The target is a T5orf172 domain-containing protein from Pedobacter, and the sequence used may represent just one of its domains.

Target sequence: MTIDNPLTKEQEDFIKKHKIAKDLLFDAQGNVLSDELKAEMSENNKVVAYNASGYSEDESFNFQTIGGDWLQADPSKLAIALRENITGYIYLAGSRKGGLIKVGSANDKHNSIKGLNLPASRSAGFDDWELLFDVKSTAMGKLERLVQGELNEFKAAYPHEKIAKTQNAAEVYRCSYDKARAAIATFETDEAFGLMQFNEKKHLISGYQFRNLKAQRGTPVEA

Starting design, a 64-residue minibinder: SEEKKQELIELLEYLKDDKGEDIFIFEDKDGDIFFDWDGTLYNLDEISDEFLDDLIEFFEEIKQ

The two are predicted to dock like this:
């Protein structure tokens, strides 16, 4: 049985600043966050590890999400981690103007799409986003993270340049609808995701079968 | 304006705390205030007053 290290003053300040509940914390005890430790975190509903090895030399300054992201480098990744085991929708949206597919999660899928199209949001610089597919999951953040991982080679790198350093490209992909839909299908038989209420806009999807373009060779999205 | 930015922050906190909306407000390492709502990221320090008005109107509708 492993006894957790008490949080330092600096660690307490960090979790207070970011409003991370203490019961979501896992003590990595100076270890690299291996797949085995991530599995232990998942079994105990922990989503952020402290004292993790691999970012700064002093592990007491390190906070790493269950998805492997360093919160000191990118605090925006906490949002995904906090959703890890929350019930909600995973969705695919498409922009014909951009030739892009978005993978996202939402409590209210219709409001989320409306939000993508607001002038202030204009995800990837486009305002013609359409909801193509959604499914409800009891682990929407975990599923979103894993699906985004499956599509990473197609990830588009902008055009919301003003927020580029924290959430560049708003998780949009230069791929066909079928490619993105297949990434979700990878996880459909896993009972841990609790998938239910599948909805596909079959009439729309034929217009979103974009070419699969790897990020390093893709054409930049025009603003 | 700082007034509209603060108005939006208060609205977002209400929606998060009292309505259960999936909202996460945070400060990056450079001091900019962001929020994430349903996976869409907004930089409050980069959004014009015109767009802040759009966001306030949108989230007021969600509040109701």
């Amino acid at each position: 049985m492993t006894i957790d290290n008490p949080l330092t003053k600096e660690q307490e300040d960090f979790i207070k600043k970011h409003k991370i509940a203490k019961d979501l914390l896992f003590d990595a005890q100076g270890n690299v966050l291996s797949d085995e430790l991530k599995a232990e975190m998942s079994e105990n509903n922990k989503v952020v590890a402290y004292n993790a090895s691999g970012y700064s030399e002093d592990e007491s300054f390190n906070f790493q999400t269950i998805g492997g992201d360093w919160l000191q480098a990118d605090p925006s990744k906490l949002a995904i981690a906090l959703r890890e085991n929350i019930t909600g929708y995973i969705y695919l949206a498409g922009s014909r103007k951009g030739g892009l597919i978005k993978v996202g999660s939402a409590n209210d899928k219709h409001n989320s799409i409306k939000g993508l199209n607001l002038p202030a949001s204009r995800s990837a610089g486009f305002d013609d986003w359409e909801l193509l597919f959604d499914v409800k999951s009891t682990a929407m953040g975990k599923l979103e993270r894993l699906v985004q991982g499956e599509l990473n080679e197609f990830k588009a790198a902008y055009p919301h340049e003003k927020i580029a350093k924290t959430q560049n490209a708003a998780e949009v992909y230069r791929c066909s609808y079928d490619k993105a839909r297949a990434a979700i299908a990878t996880f459909e038989t896993d009972e841990a995701f609790g998938l239910m209420q599948f909805n596909e806009k079959k009439h729309l999807i034929s217009g979103y079968q974009f070419r699969n373009l790897k990020a390093q060779r893709g054409t930049p999205v025009e603003a | 304006s700082e007034e509209k930015k603060q108005e939006l922050i208060e609205l977002l906190e209400y929606l998060k705390d009292d309505k259960g909306e999936d909202i996460f407000i945070f400060e990056d390492k450079d001091g900019d205030i962001f929020f994430d709502w349903d996976g869409t990221l907004y930089n409050l320090d980069e959004i014009s007053d015109e767009f802040l008005d759009d966001l306030i109107e949108f989230f007021e509708e969600i509040k109701q």

The binding site takes in the target's helical stretches around Pro75–Arg83 and Asn111–Leu116, the strand residue Ala106, and loops including Leu118–Arg122. All structures and effects described here are model predictions, plausible but unverified by experiment. Mutations always refer to the binder, and each trial modifies the working design, the best one so far.

Trial 1 introduces Thr40→Leu, Phe51→Trp and Ile62→Ser. Thr40 grazes the target's Leu116, Phe51 rests on its Pro119 and Ala120, and Ile62 on its Asn111. Predicted affinity is essentially unchanged, so the starting design stays. Leu40 packs against target Gly115, Leu116 and Asn168, Trp51 keeps the same partners, and Ser62 loses contact; gains and losses may cancel.

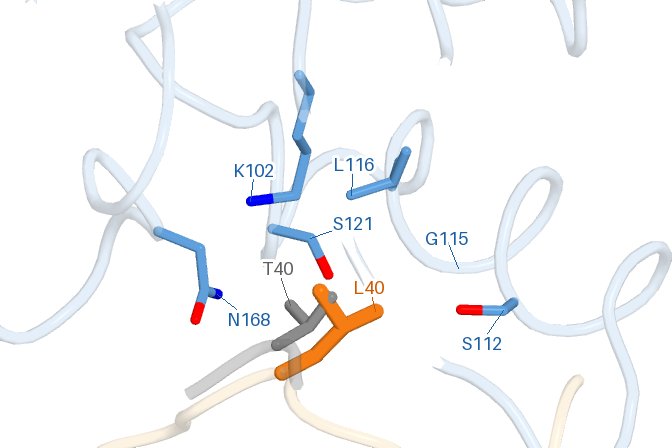
Thr40→Leu near target Gly115, Leu116 and Asn168, with the old side chain gray, the new one orange and target residues blue. Here and below, any dashes link polar atoms that lie close in one sampled model; the discussion ignores those that don't recur across predictions.

Trial 2 pairs Asp22→Gln, at a loop residue salt-bridged to target Arg83, with Leu41→Val, at a strand residue touching target Gln167. The variant scores above the start and becomes the working design. Gln22 lies against target Ile86, Val41 makes little contact, and binder Asp38 gains a hydrogen bond to target Ser112. These gains may outweigh the lost salt bridge.

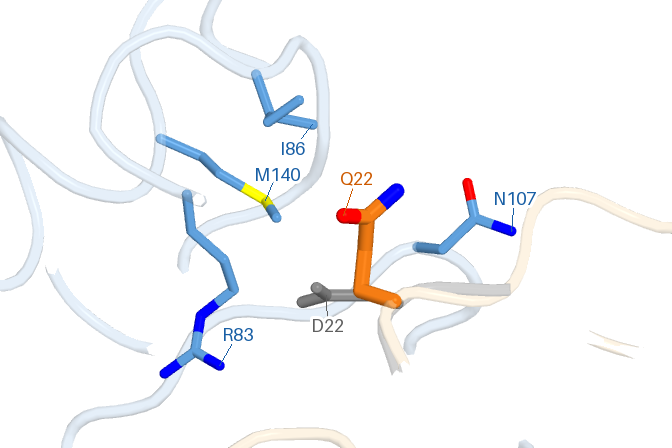
Asp22→Gln near target Arg83 and Ile86.

Trial 3 combines Phe34→Ser, Phe51→Asp and Asp54→Glu. Phe51 covers target Pro119, Ala120 and Ile163, whereas Phe34 and Asp54 only brush the target. The set is predicted to boost binding and is kept. Ser34 has no stable contact and Asp51 retains only Ala120, but Glu54 packs on target Leu118 and Pro119 and hydrogen-bonds to the Ala120 backbone. Its extra length probably helps, as may a new salt bridge from binder Glu61 to target Lys114.

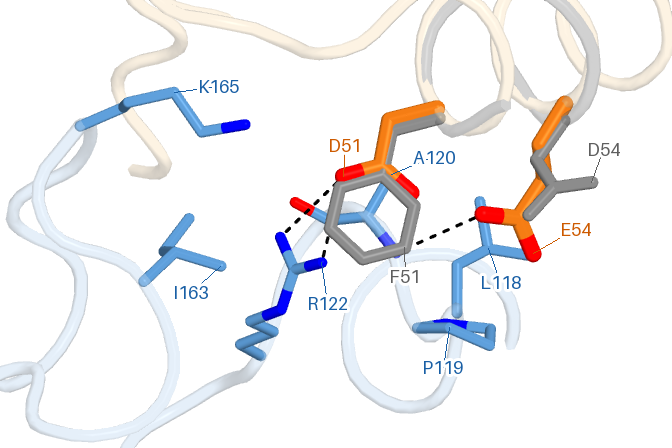
Phe51→Asp and Asp54→Glu beside target Leu118, Pro119 and Ala120.

Trial 4 makes Gln22→Thr, Glu27→Asp, Glu46→Asp and Phe58→Trp. On the target, Gln22 touches Ile86, Glu27 pairs with Lys17, Glu46 meets Lys165, and the helical Phe58 lies across Lys114, Gly115 and Leu118. Predicted affinity is far lower, and the variant is discarded. Thr22 and Trp58 find additional partners, but the shorter Asp27 loses its salt bridge, and binder Glu54 and Ile62 lose packing. The bulkier indole may crowd its helix away from the target.

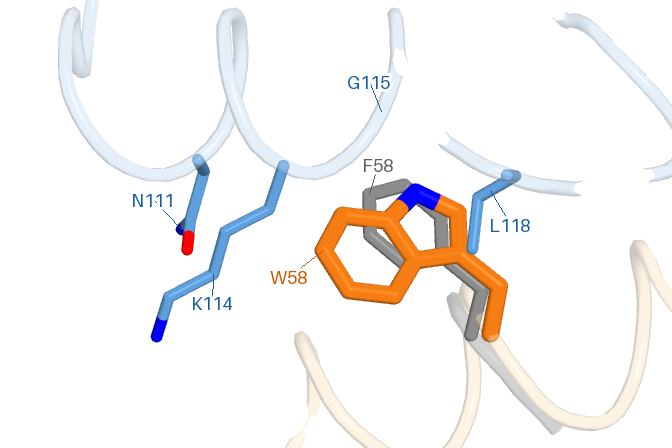
Phe58→Trp against target Asn111, Lys114, Gly115 and Leu118.

Trial 5 tests Phe24→Tyr, Val41→Ile, Ile47→Tyr and Ser48→Thr. Only Phe24 has substantial contact, with target Leu78, Ala79 and Leu82. The result scores below the working design and is dropped. Tyr24 hydrogen-bonds to target His18 but leaves Leu82, Ile41 reaches target Ser76, and binder Tyr42 loses its hydrogen bond to target Ser121. A hydroxyl may suit this nonpolar patch poorly.

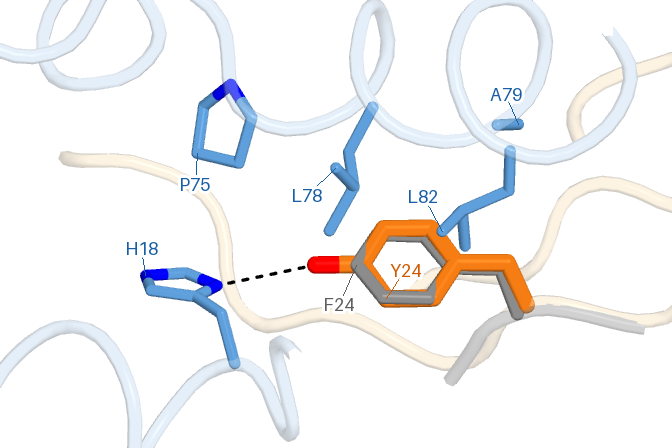
Phe24→Tyr among target His18, Leu78, Ala79 and Leu82.

Trial 6 brings together Asp32→Asn, Asp36→Asn and Ile47→Ser. Asp36 touches target Ala79 and forms a salt bridge with Arg83, while the other two lack stable contacts. The combination is predicted to diminish binding sharply and is not kept. Neutral Asn36 retains Ala79 but loses the salt bridge, the likeliest cost in this design.

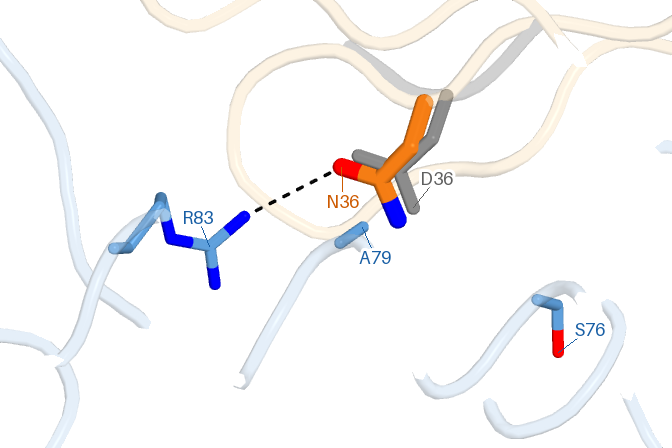
Asp36→Asn beside target Ala79 and Arg83.

In trial 7, Glu21→Arg alters a residue grazing target Asn107, and Glu27→Thr one that is salt-bridged to target Lys17. Predicted affinity is lower, so neither is retained. Both new side chains only skim the target, and the missing charge pair plausibly accounts for the decline.

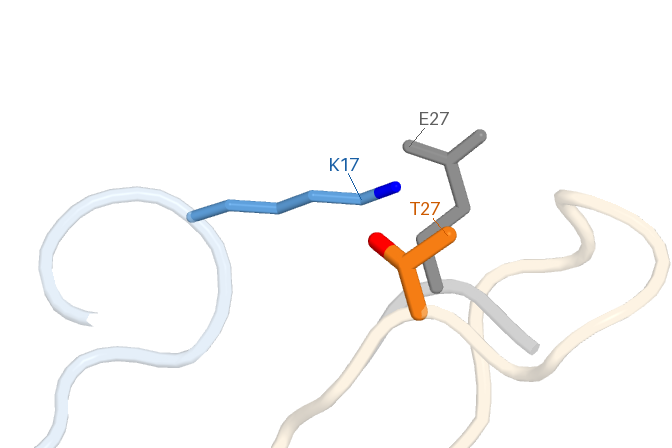
Glu27→Thr near target Lys17.

Trial 8 comprises Phe26→Val, Asp28→Trp, Asn43→Tyr and Phe58→Ile. Phe26 sits on target Pro75 and Ser76, Phe58 on Lys114, Gly115 and Leu118, and the other two are peripheral. This variant scores far below the working design, which stands. The binder shifts, with Trp28 reaching target Lys165 and Tyr43 hydrogen-bonding to the backbone there, but Val26 keeps only Ser76 and Ile58 only Lys114. The new bonds apparently cannot replace the aromatic packing.

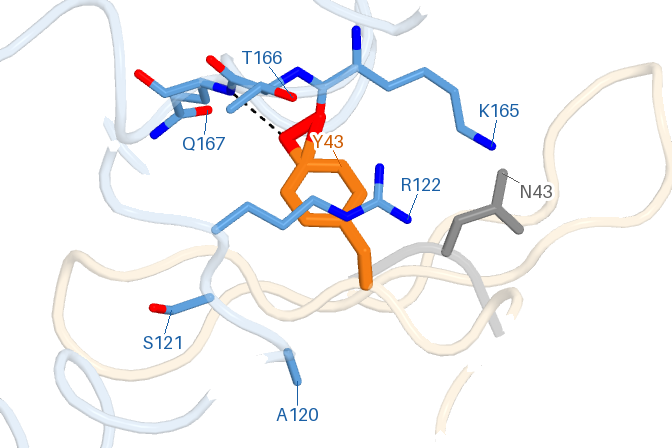
Asn43→Tyr among target Ala120, Arg122 and Lys165–Gln167.

Trial 9 applies Phe26→Tyr, Asp38→Leu and Val41→His. Phe26 contacts target Pro75 and Ser76, Asp38 packs on target Ala106 and hydrogen-bonds to Ser112, and Val41 is marginal. Predicted affinity is much lower, and the set is rejected. No reliable binding arrangement emerges, so new contacts cannot be read, although leucine could not reproduce the aspartate's hydrogen bond.

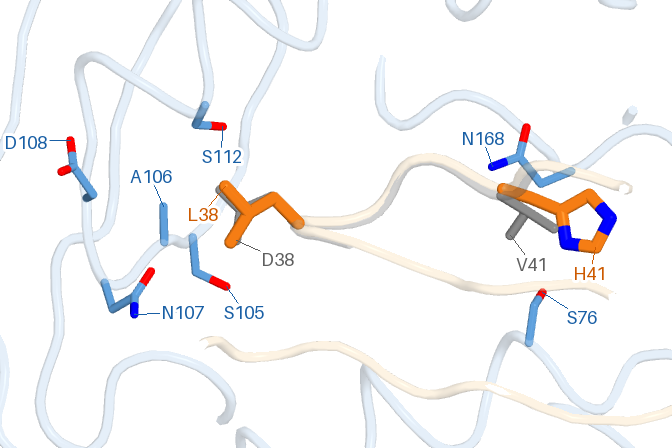
Asp38→Leu and Val41→His near target Ser76, Ala106 and Ser112.

Trial 10 carries Glu13→Tyr, Phe26→His and Asp51→Ser, at residues that respectively graze target Lys19, cover Pro75 and Ser76, and touch Ala120. It scores far below the working design and is set aside. The model again cannot place the binder with confidence; a more polar ring at position 26 is one possible cause.

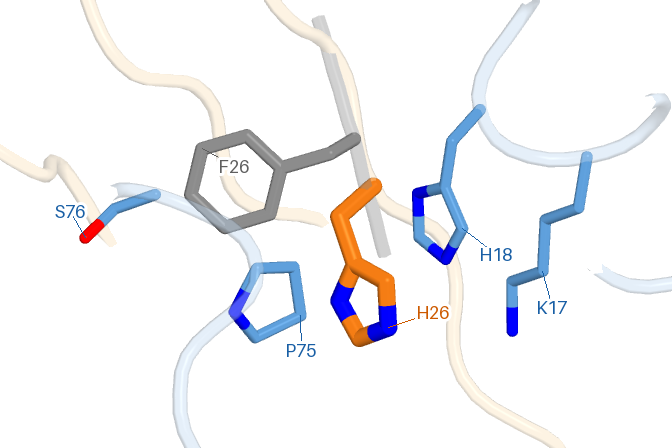
Phe26→His near target Pro75 and Ser76.

Trial 11 joins Phe26→Tyr, over target Pro75 and Ser76, with Glu54→Gln and Phe58→Val. Glu54 binds the target's Leu118–Ala120 loop, and Phe58 spans its Lys114, Gly115 and Leu118. The mutations are predicted to diminish binding greatly and are abandoned. Tyr26 preserves its contacts, but Gln54 keeps only Pro119 and Val58 only Leu118, suggesting a loosened hold by the binder's second helix.

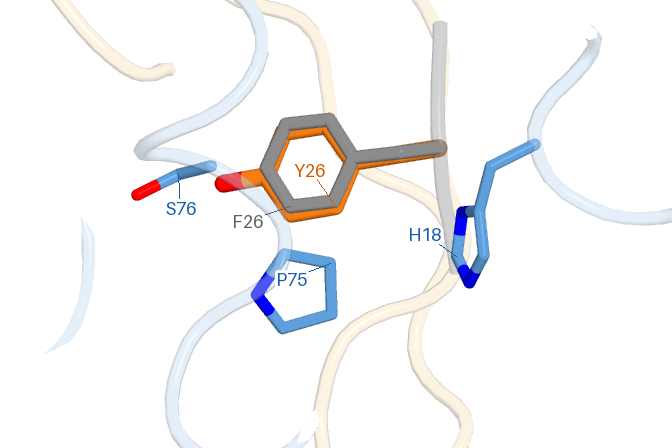
Phe26→Tyr beside target Pro75 and Ser76.

Trial 12 consists of Gln22→Asp, Glu46→Lys and Ile47→Ala. Gln22 touches target Ile86, Glu46 touches target Lys165, and Ile47 has no regular partner. Predicted affinity is lower, leaving the working design in place. Asp22 recovers its salt bridge to target Arg83 and Ala47 meets target Ile163, yet binder Leu55 loses target Ala120. Lys46 may also be repelled by Lys165.

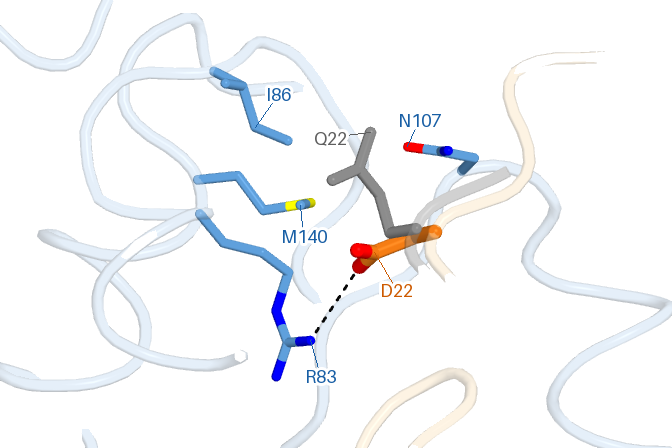
Gln22→Asp near target Arg83 and Ile86.

Trial 13 introduces Asp17→Glu, Asp32→Asn, Glu46→Gly and Ile62→Leu. Neither aspartate has a stable contact, while Glu46 meets target Lys165 and Ile62 target Asn111. The variant scores above the working design and replaces it. The new residues make little or no contact, but binder Asp38 gains hydrogen bonds to the backbone of target Asn107 and Asp108. The benefit may therefore be indirect.

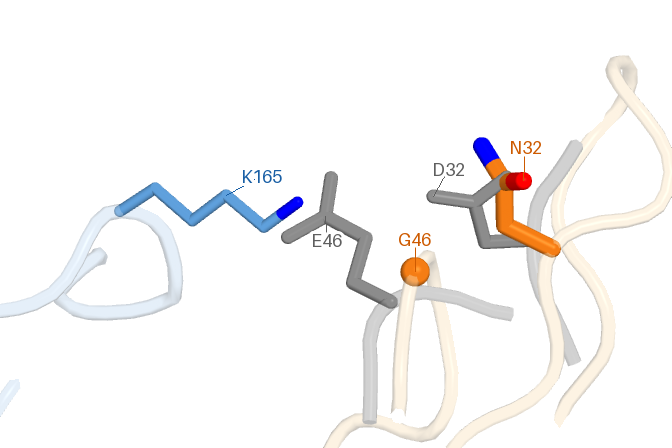
Glu46→Gly and Asp32→Asn with target Lys165, the old binder laid onto the new pose.

Trial 14 makes Lys29→Val, Asp36→Asn and Ile47→Ser. Lys29 is free of the target, Asp36 pairs with its Arg83, and Ile47 brushes its Ala120. Predicted affinity is higher, and all three are carried forward. Asn36 again gives up the salt bridge, but binder Gln22 now hydrogen-bonds to Arg83, while binder Asp28 and Ser34 engage target Arg122. This compensation may explain why mutations that fared badly in trial 6 are accommodated here.

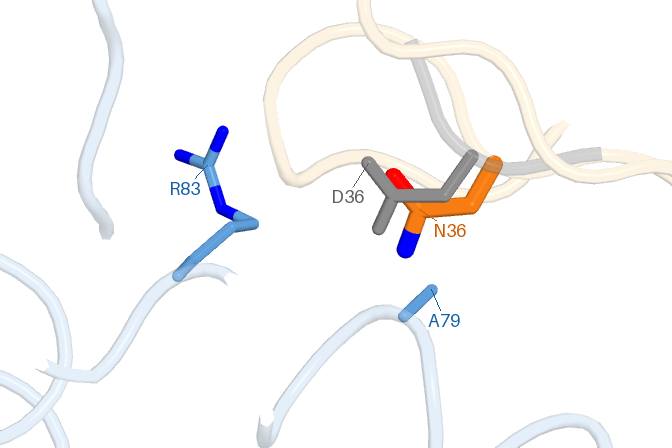
Asp36→Asn next to target Ala79 and Arg83.

Trial 15 couples Gly46→Asn, in a loop clear of the target, with Phe58→Leu, at the ring covering target Asn111, Lys114, Gly115 and Leu118. The pair is predicted to diminish binding strongly and is not adopted. Asn46 makes no stable contact, and Leu58 loses Gly115. A flat ring probably fits the surface over that glycine better than a branched side chain does.

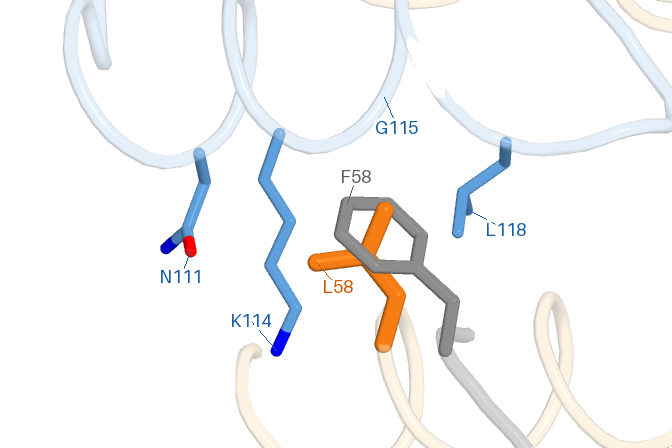
Phe58→Leu against target Asn111, Lys114, Gly115 and Leu118.

Trial 16 combines Glu17→Leu, at a residue now salt-bridged to target Lys19, with Phe58→Ile on the same Asn111–Leu118 surface of the target. It scores far below the working design and is dropped. The salt bridge disappears, Ile58 loses Gly115 and Leu118, and binder Gln22 loses its hydrogen bonds; each loss may contribute.

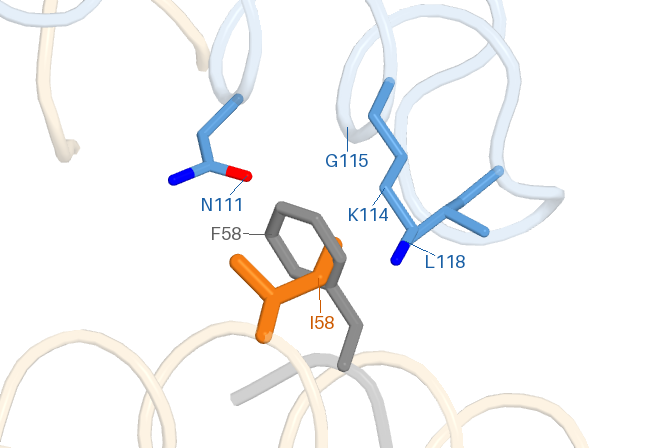
Phe58→Ile against target Asn111, Lys114, Gly115 and Leu118.

Trial 17 tests Phe26→Ser and Asp28→His. Phe26 rests on target Ser76, and Asp28 forms a salt bridge with target Arg122. Predicted affinity is far lower, and both are rejected. Ser26 scarcely reaches the target, His28 has no stable partner, and binder Ser34 and Val41 also release Arg122. The network around that arginine seems to unravel.

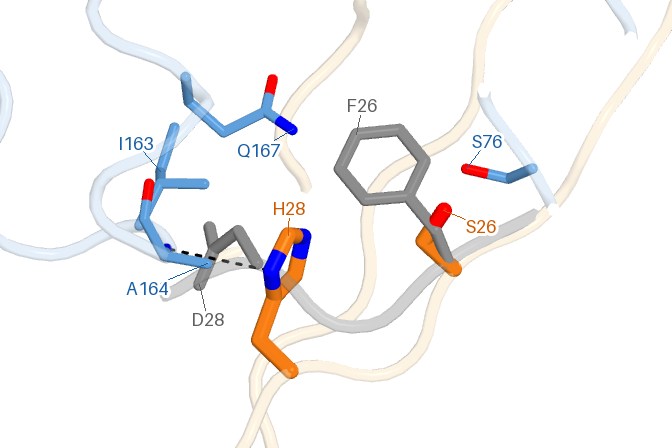
Asp28→His and Phe26→Ser with target Ser76, Ile163, Ala164 and Gln167, the old binder laid onto the new pose.

The best design is that of trial 14, which carries the mutations of trials 2, 3, 13 and 14. It scores far above the start, and its interface is predicted with confidence.

Final sequence: SEEKKQELIELLEYLKEDKGEQIFIFEDVDGNISFNWDGTVYNLDGSSDEDLDELIEFFEELKQ

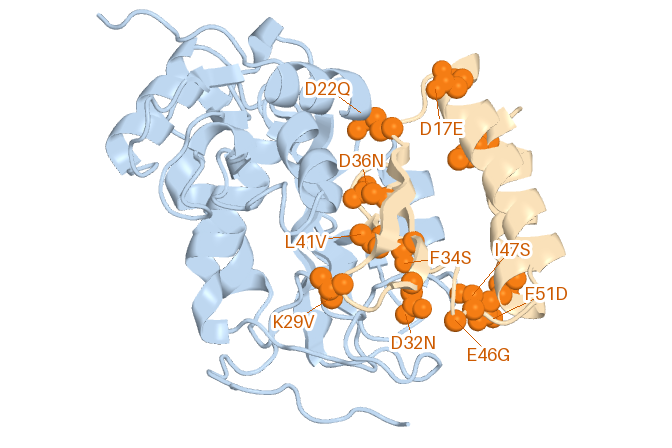
The final complex, with the target pale blue, the binder pale orange and side chains that differ from the start as orange spheres.

The predictions favor a binder with phenylalanine at position 58, over target Gly115 and Leu118, and at 26, against target Ser76. Every variant replacing either scores far lower, although other mutations always accompany the change. More tentatively, they favor Phe24 beside target Ala79 and a long acidic Glu54 by target Pro119. Binder Trp37, Tyr42 and Leu55 supply further packing.

Around these, the modelled interface calls for acidic and hydrogen-bonding partners for the target's basic residues. Binder Asp28, Ser34, Asn43 and the Val41 backbone hold target Arg122, binder Gln22 and Asp38 hold Arg83, and binder Glu17 pairs with Lys19. Asp38 also bonds to target Ser112 and the Asn107–Asp108 backbone. The predictions argue against resizing the anchoring rings or making them more polar, and against removing a salt bridge unless other polar contacts make up for it.